# Mutating a nanobody against a Variovorax AsnC family regulator

The target was an AsnC family transcriptional regulator from Variovorax, possibly a single domain of it.

Target sequence: MSTDALAFCLDLGRAHASLTLKLDDDLGAFHGLNFADFTLLYMLLRAEQGRMPMVELARTLGLSMSALIRKMVLLEKTGLAERVEGSGNDTRRHAALRSGGRQLVRDAVTTVEAHCKEAVRCVDQRQLADAHELLRAL

Starting nanobody: QVQLVESGGGLVQAGGSLRLSCAASGFTVSRNDMYWYRQAPGKEREWVAAIYSDGDRTEYADSVKGRFTISRDNAKNTVYLQMNSLKPEDTAVYYCYVALFFDYWGQGTQVTVSA

Modelled complex:
């Protein structure tokens, strides 16, 4: 066994869990949101016209389609997002951001950015760029 | 930096064929879902094809099924779109796309199909 690969994967998992815990605390306290749902809504906020195919969203977030559908049911109940039919040549179902979800994410971005800046405060720009490239390769 | 560079577009007569290429850098094509989209003048960008990282499973828009084939060469970090039996309505700028949490689009390559 290569200790470099195992050690890296375990450290990645620990770092993600630690950041997520802190983000969930603040997002919950200030916005009534958790980081996983923020991430989904942020993808939609950045998507063209505030919508994207469910299959693309699920795969980008690393979720099974069934897990994404469960999240969408909850987000629909709170009026933050909705599922919409595809149109034209693209018959795939889409997830779409509702106005309430758009406003919530815009308000929450400042909170998330502050935590992200703090989390990487001791990492110089070269290290951050290299780490980002590494993460994209996994 | 993530970069996608399309090539292989051009002018072709109806019924002809073209092969588009999308050279990728800054990420690994084999570990990501890759997509082709196209945009005709005055129209919204529309999905054309997808190739998924799990088992090279593919999907196509109904308008191109049976005529277009998406594929990839992982050693070259490149995605392809083979377009056969081209029709004037296939005229568009074709874009390579990957969603790595931030959407990354290529600059596009023009395909023009004359009657």
């Amino acid at each position: 066994m290569s200790t470099d690969a195992l050690a890296f994967c375990l450290d990645l998992g620990r770092a993600h869990a630690s950041l997520t815990l802190k983000l969930d605390d603040d997002l919950g306290a200030f916005h009534g949101l958790n980081f996983a749902d923020f991430t989904l809504l942020y993808m939609l906020l950045r998507a063209e016209q505030g919508r994207m195919p469910m299959v693309e969203l699920a795969r980008t977030l690393g979720l099974s389609m069934s897990a994404l559908i469960r999240k969408m049911v909850l987000l629909e109940k709170t009026g933050l997002a909705e599922r919409v039919e595809g149109s034209g040549n693209d018959t795939r179902r889409h997830a779409a951001l509702r106005s309430g979800g758009r406003q919530l994410v815009r308000d929450a971005v400042t909170t998330v950015e502050a935590h992200c800046k703090e989390a990487v405060r001791c990492v110089d720009q070269r290290q951050l760029a290299d780490a980002h490239e590494l993460l994209r390769a996994l | 930096q993530v970069q996608l560079v399309e090539s292989g577009g051009g002018l072709v007569q109806a019924g002809g064929s073209l092969r588009l290429s999308c050279a990728a850098s800054g990420f690994t094509v084999s570990r990501n879902d890759m997509y082709w989209y196209r945009q005709a003048p005055g129209k919204e960008r529309e999905w054309v094809a997808a190739i998924y990282s799990d088992g090279d499973r593919t999907e196509y828009a109904d308008s191109v099924k049976g005529r277009f084939t998406i594929s990839r060469d992982n050693a070259k970090n490149t995605v392809y779109l083979q377009m056969n039996s081209l029709k004037p309505e296939d005229t568009a700028v074709y874009y390579c796309y990957v969603a790595l949490f931030f959407d990354y689009w290529g600059q596009g390559t023009q395909v023009t199909v004359s009657a």

The site was largely helical, including target residues T39, M43 and R46, the stretch from V55 to L61, and R136 near the C terminus. Target loops supplied Q49, N89, D90 and R92, which met the nanobody's framework. Numbering runs sequentially along each chain and follows no antibody scheme. Every structure and outcome here was computed, with nothing measured.

## Trial 1: G26E

Binder G26, in CDR1, grazed target R136. Its mutation to glutamate was predicted to be neutral and was not kept. E26 made a backbone hydrogen bond with R136 but lay near target E133, so repulsion may have offset the gain.

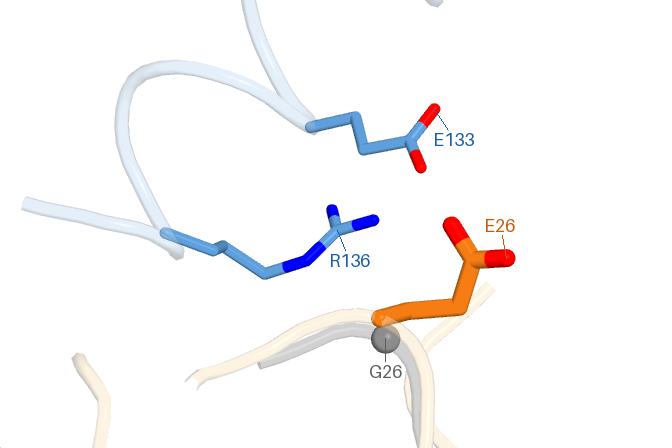
G26E beside target E133 and R136, with the old residue gray, the new one orange and the target's blue. The close-ups each come from a single predicted structure, whose polar contacts are dashed; a bond that most other predictions lack is treated as absent in the text.

## Trial 2: Y52L

Leucine replaced Y52 of CDR2, which rested against target V55 and R59. The variant came out far behind in the prediction. It could not be placed reliably on the target, perhaps because leucine lacks the broad ring that lay against those side chains.

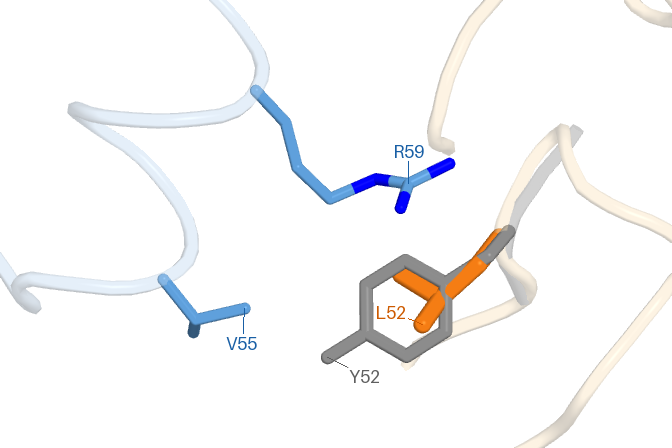
Y52L overlaid on the earlier complex, with target V55 and R59.

## Trial 3: F101I

F101 of CDR3, nestled against target T39, M43 and L61, became isoleucine. This was predicted to be strongly deleterious. No dependable binding arrangement emerged, suggesting that the starting design relied on the ring's reach across this mostly nonpolar patch.

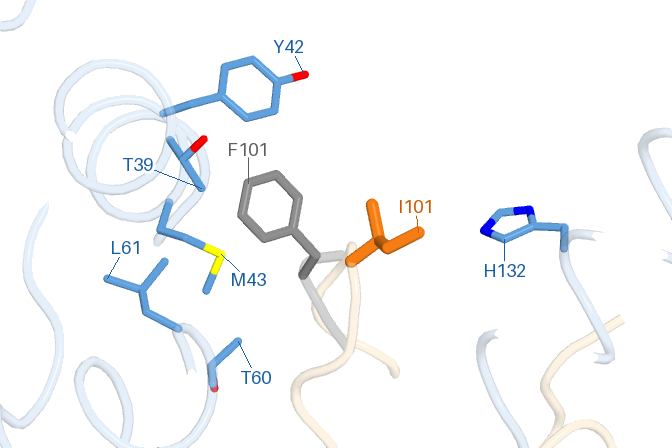
F101I overlaid on the earlier complex, with target T39, Y42, M43, T60, L61 and H132.

## Trial 4: R31F

Phenylalanine took the place of R31 in CDR1, which leaned on the target's last residue, L138. The mutation was predicted to be harmful. Its contacts were uncertain, but a flexible, charged side chain may suit this chain end better than a ring.

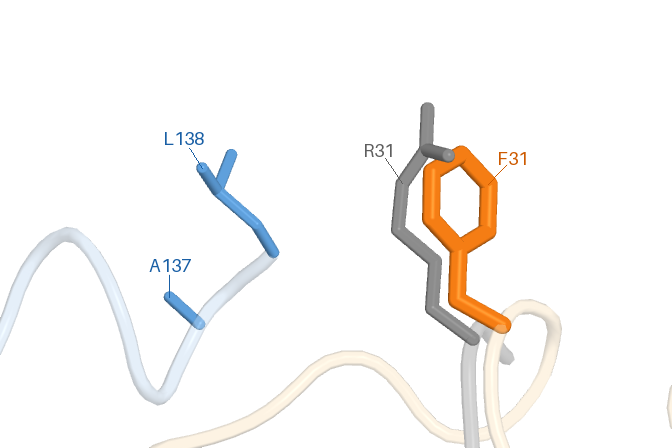
R31F near target A137 and L138.

## Trial 5: G26S

Binder G26, in light contact with target R136, was changed to serine. The substitution was predicted to be harmless, and glycine stayed. S26 only brushed target E133 and R136, consistent with a peripheral position that contributed little.

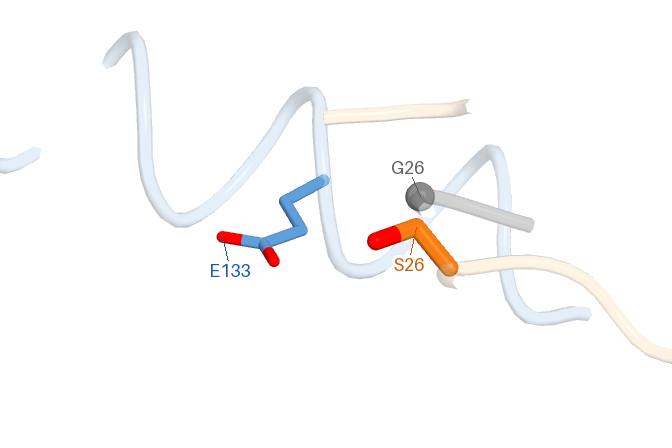
G26S near target E133.

## Trial 6: D103R

D103 of CDR3 skimmed target R46 and A47, and arginine reversed its charge. The variant came out level in the prediction and was not adopted.

R103 formed a salt bridge with target E56. Binder Y97 gained a hydrogen bond to E56, Q1 a backbone hydrogen bond to target E133, and E59 a contact with target R92. However, binder Y37 lost its bond to E56, while Y52 and D54 lost their interactions with target R59. The gains and losses probably cancelled.

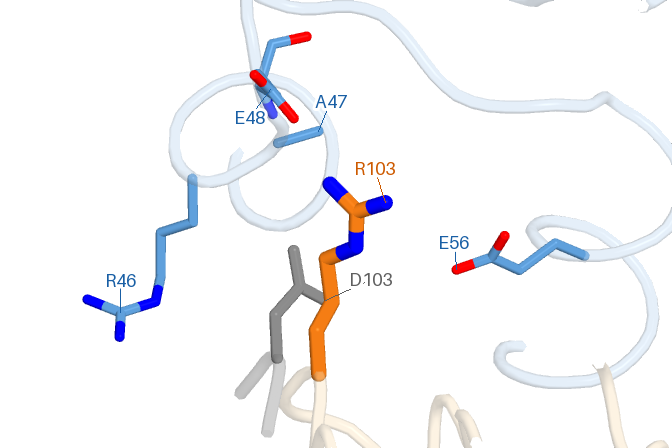
D103R with target R46, A47, E48 and E56.

## Trial 7: R31L

Binder R31, which lay against target L138, was mutated to leucine. This was predicted to destabilize the complex. The nanobody's placement became uncertain, and, as with phenylalanine, nonpolar character apparently could not replace what arginine offered.

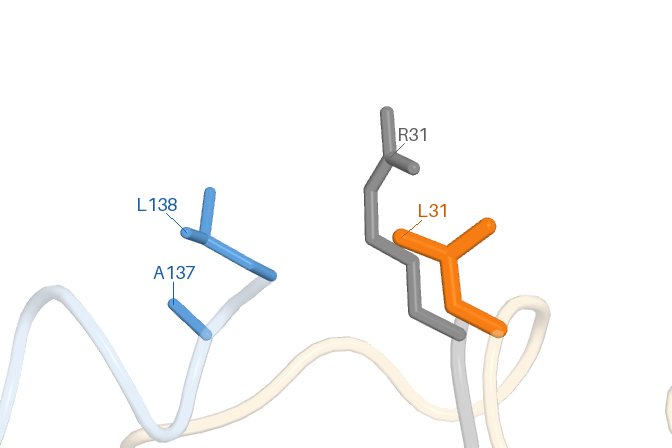
R31L near target A137 and L138.

## Trial 8: R31I

The same arginine beside target L138 became isoleucine. The variant fell far behind in the prediction, with no reliable contacts to inspect. All three replacements removed a positive charge and hydrogen bond donors, and isoleucine's branching near the backbone may have added a further cost.

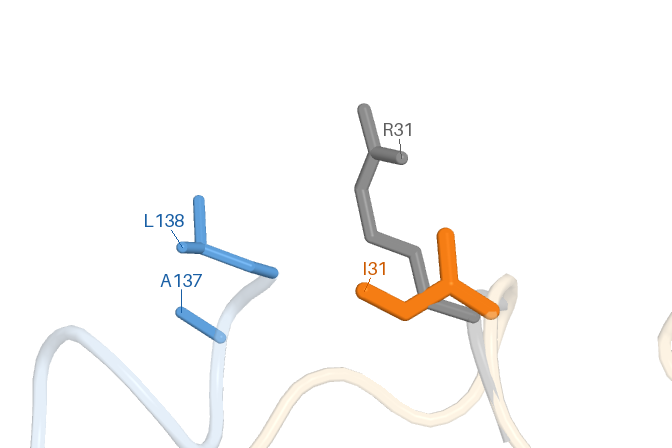
R31I overlaid on the earlier complex, with target A137 and L138.

## Trial 9: F101L

Leucine was substituted for binder F101, the ring touching target T39, M43 and L61. It was predicted to be very harmful. The binding geometry was left unresolved, again suggesting that the starting CDR3 could not hold its place with a smaller side chain here.

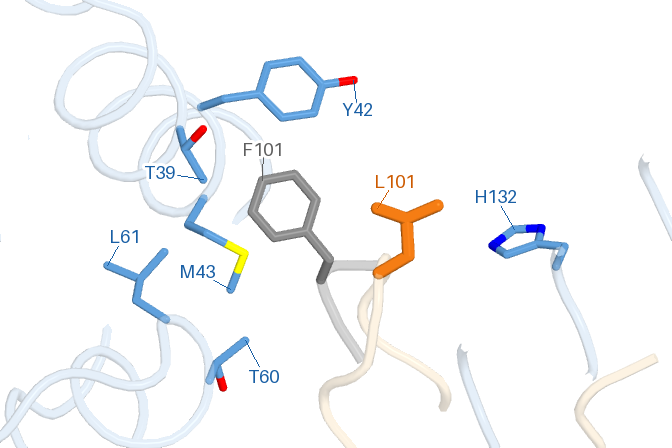
F101L overlaid on the earlier complex, with target T39, Y42, M43, T60, L61 and H132.

## Trial 10: Y35I

Y35 of CDR1 lay against target E56. Changing it to isoleucine was predicted to destabilize the complex greatly. No trustworthy arrangement was found, possibly because the shorter, wholly nonpolar side chain made a poor neighbor for the glutamate.

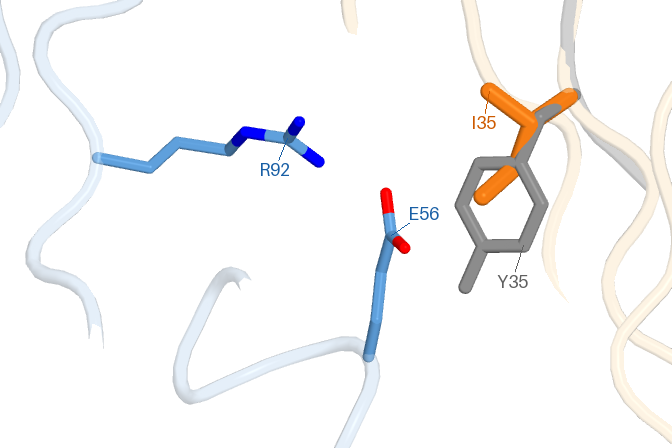
Y35I overlaid on the earlier complex, with target E56 and R92.

## Trial 11: D103L

Binder D103, which made only glancing contact with target R46 and A47, became leucine. The mutation was predicted to be beneficial and entered the working design, until then the unchanged starting sequence.

L103 settled against target A47, and binder Y97 gained a hydrogen bond to target E56. Leucine probably suited alanine's methyl group better than aspartate had. Arginine had also brought the Y97 bond, but leucine did so without sacrificing interactions elsewhere.

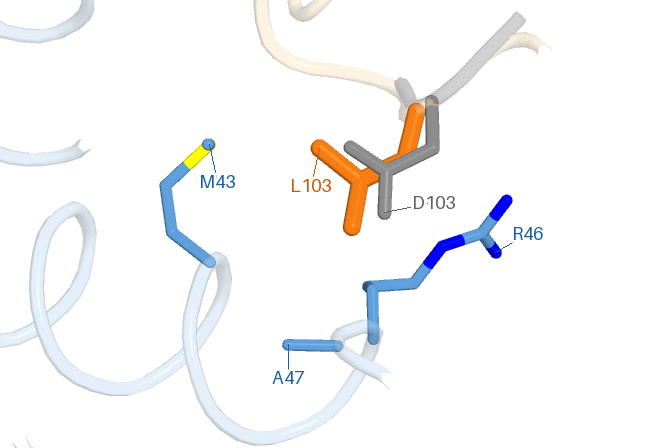
D103L with target M43, R46 and A47.

## Trial 12: Y35A

In the working design, now carrying L103, alanine replaced the Y35 that bordered target E56. This was predicted to be severely deleterious. As with isoleucine, the nanobody had no well-defined placement, implying that tyrosine's size, ring or hydroxyl mattered here.

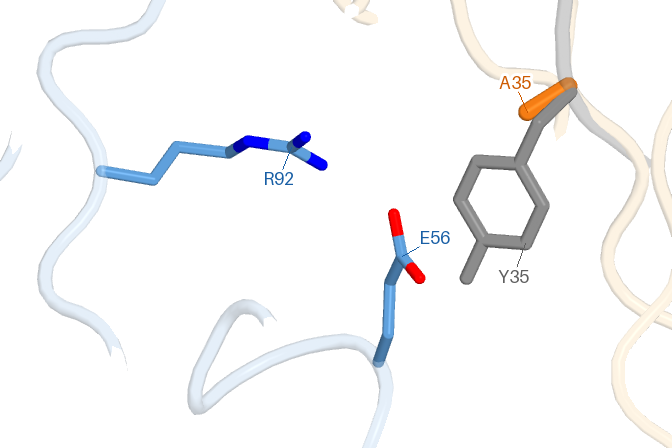
Y35A overlaid on the earlier complex, with target E56 and R92.

## Trial 13: A99P

A99 of CDR3, which sat against target T60 in the working design, was mutated to proline. The variant came out ahead in the prediction, and P99 was carried forward with L103.

Proline touched target M52 and T60 only lightly, so the contacts did not explain the gain. Its ring restricts backbone rotation and may have held CDR3 in a shape suited to the site.

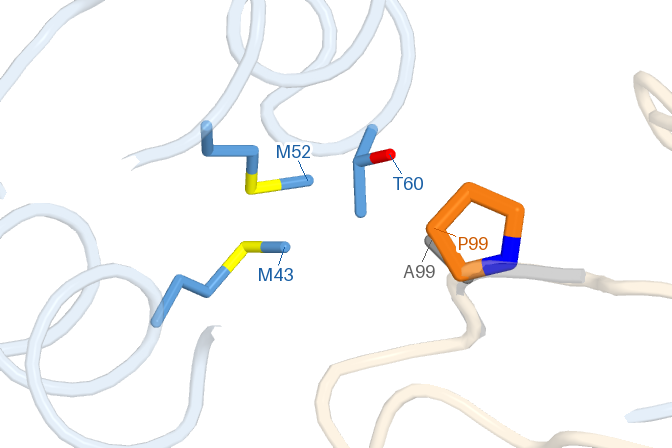
A99P with target M43, M52 and T60.

## Trial 14: F102Y

F102 of CDR3 now contacted target Y42, and mutation to tyrosine added a hydroxyl to its ring. The change was predicted to be neutral, so phenylalanine remained. Y102 reached both Y42 and target R46, while binder L103 lost its own contact with R46, which may have amounted to an even trade.

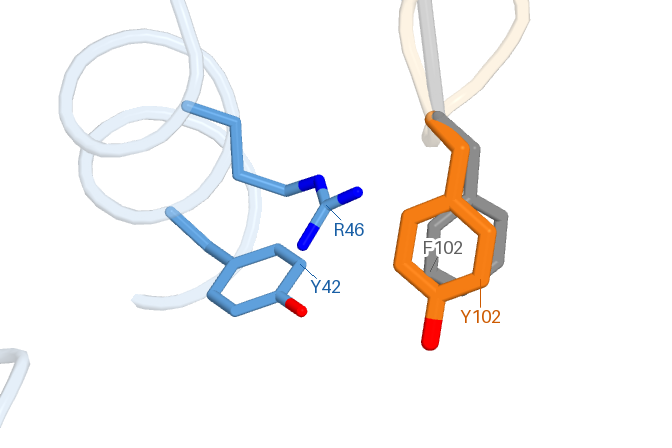
F102Y with target Y42 and R46.

## Trial 15: F101I

With P99 and L103 in place, isoleucine again replaced binder F101, which still touched target T39, M43 and L61. The mutation was predicted to be helpful and joined the working design.

I101 retained close contact only with M43, and binder L103 lost its contact with target R46, so added packing did not account for the result. The same mutation had been strongly deleterious in the trial 3 prediction. The altered CDR3 may have supported itself well enough to favor a more compact side chain, although no trial separated the roles of P99 and L103 in this reversal.

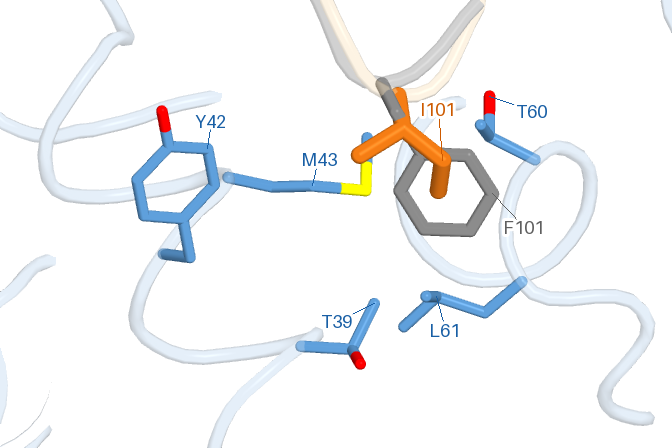
F101I with target T39, Y42, M43, T60 and L61.

## Trial 16: I101T

Binder I101, resting on target M43, became threonine. The variant came out behind in the prediction, and isoleucine was retained. T101 scarcely reached M43, binder P99 lost a backbone hydrogen bond to target T60, and binder F102 lost contact with target Y42. Threonine branches like isoleucine but is smaller and polar, so it probably anchored the loop less well.

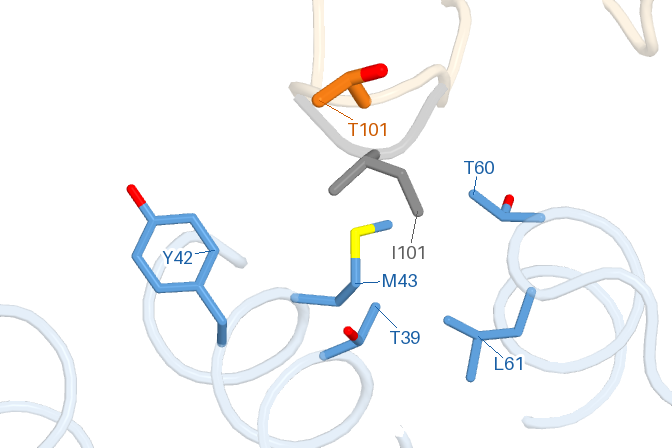
I101T with target T39, Y42, M43, T60 and L61.

## The design with A99P, F101I and D103L

The best design combined these three CDR3 mutations. It came out far ahead of the start in the prediction, with a confidently modelled interface.

Final sequence: QVQLVESGGGLVQAGGSLRLSCAASGFTVSRNDMYWYRQAPGKEREWVAAIYSDGDRTEYADSVKGRFTISRDNAKNTVYLQMNSLKPEDTAVYYCYVPLIFLYWGQGTQVTVSA

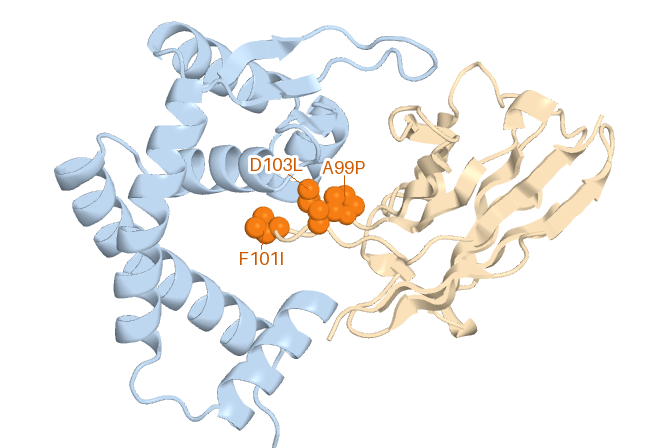
The final complex, with the target pale blue, the nanobody pale orange and the side chains of P99, I101 and L103 as orange spheres.

## What the predictions favor at this site

The predictions favored a nonpolar stretch in the binder's CDR3: proline at 99 beside target T60, isoleucine at 101 on M43, an aromatic ring at 102 against Y42 and R46, and leucine at 103 on A47. The preference at 101 depended on its neighbors, since the starting loop fared far better with phenylalanine.

They also favored keeping binder R31 at target L138, Y35 at E56 and Y52 at R59. Around these, binder D33 and D54 formed salt bridges with target R59, Y37 and Y97 hydrogen bonded to target E56, and W47 lay against target D90 and R92, although none of these supporting residues was mutated.

Binder position 26 tolerated both substitutions tried. The changes to avoid, according to the predictions, were nonpolar replacements for R31, aliphatic replacements for Y35 or Y52, and a small polar side chain at 101.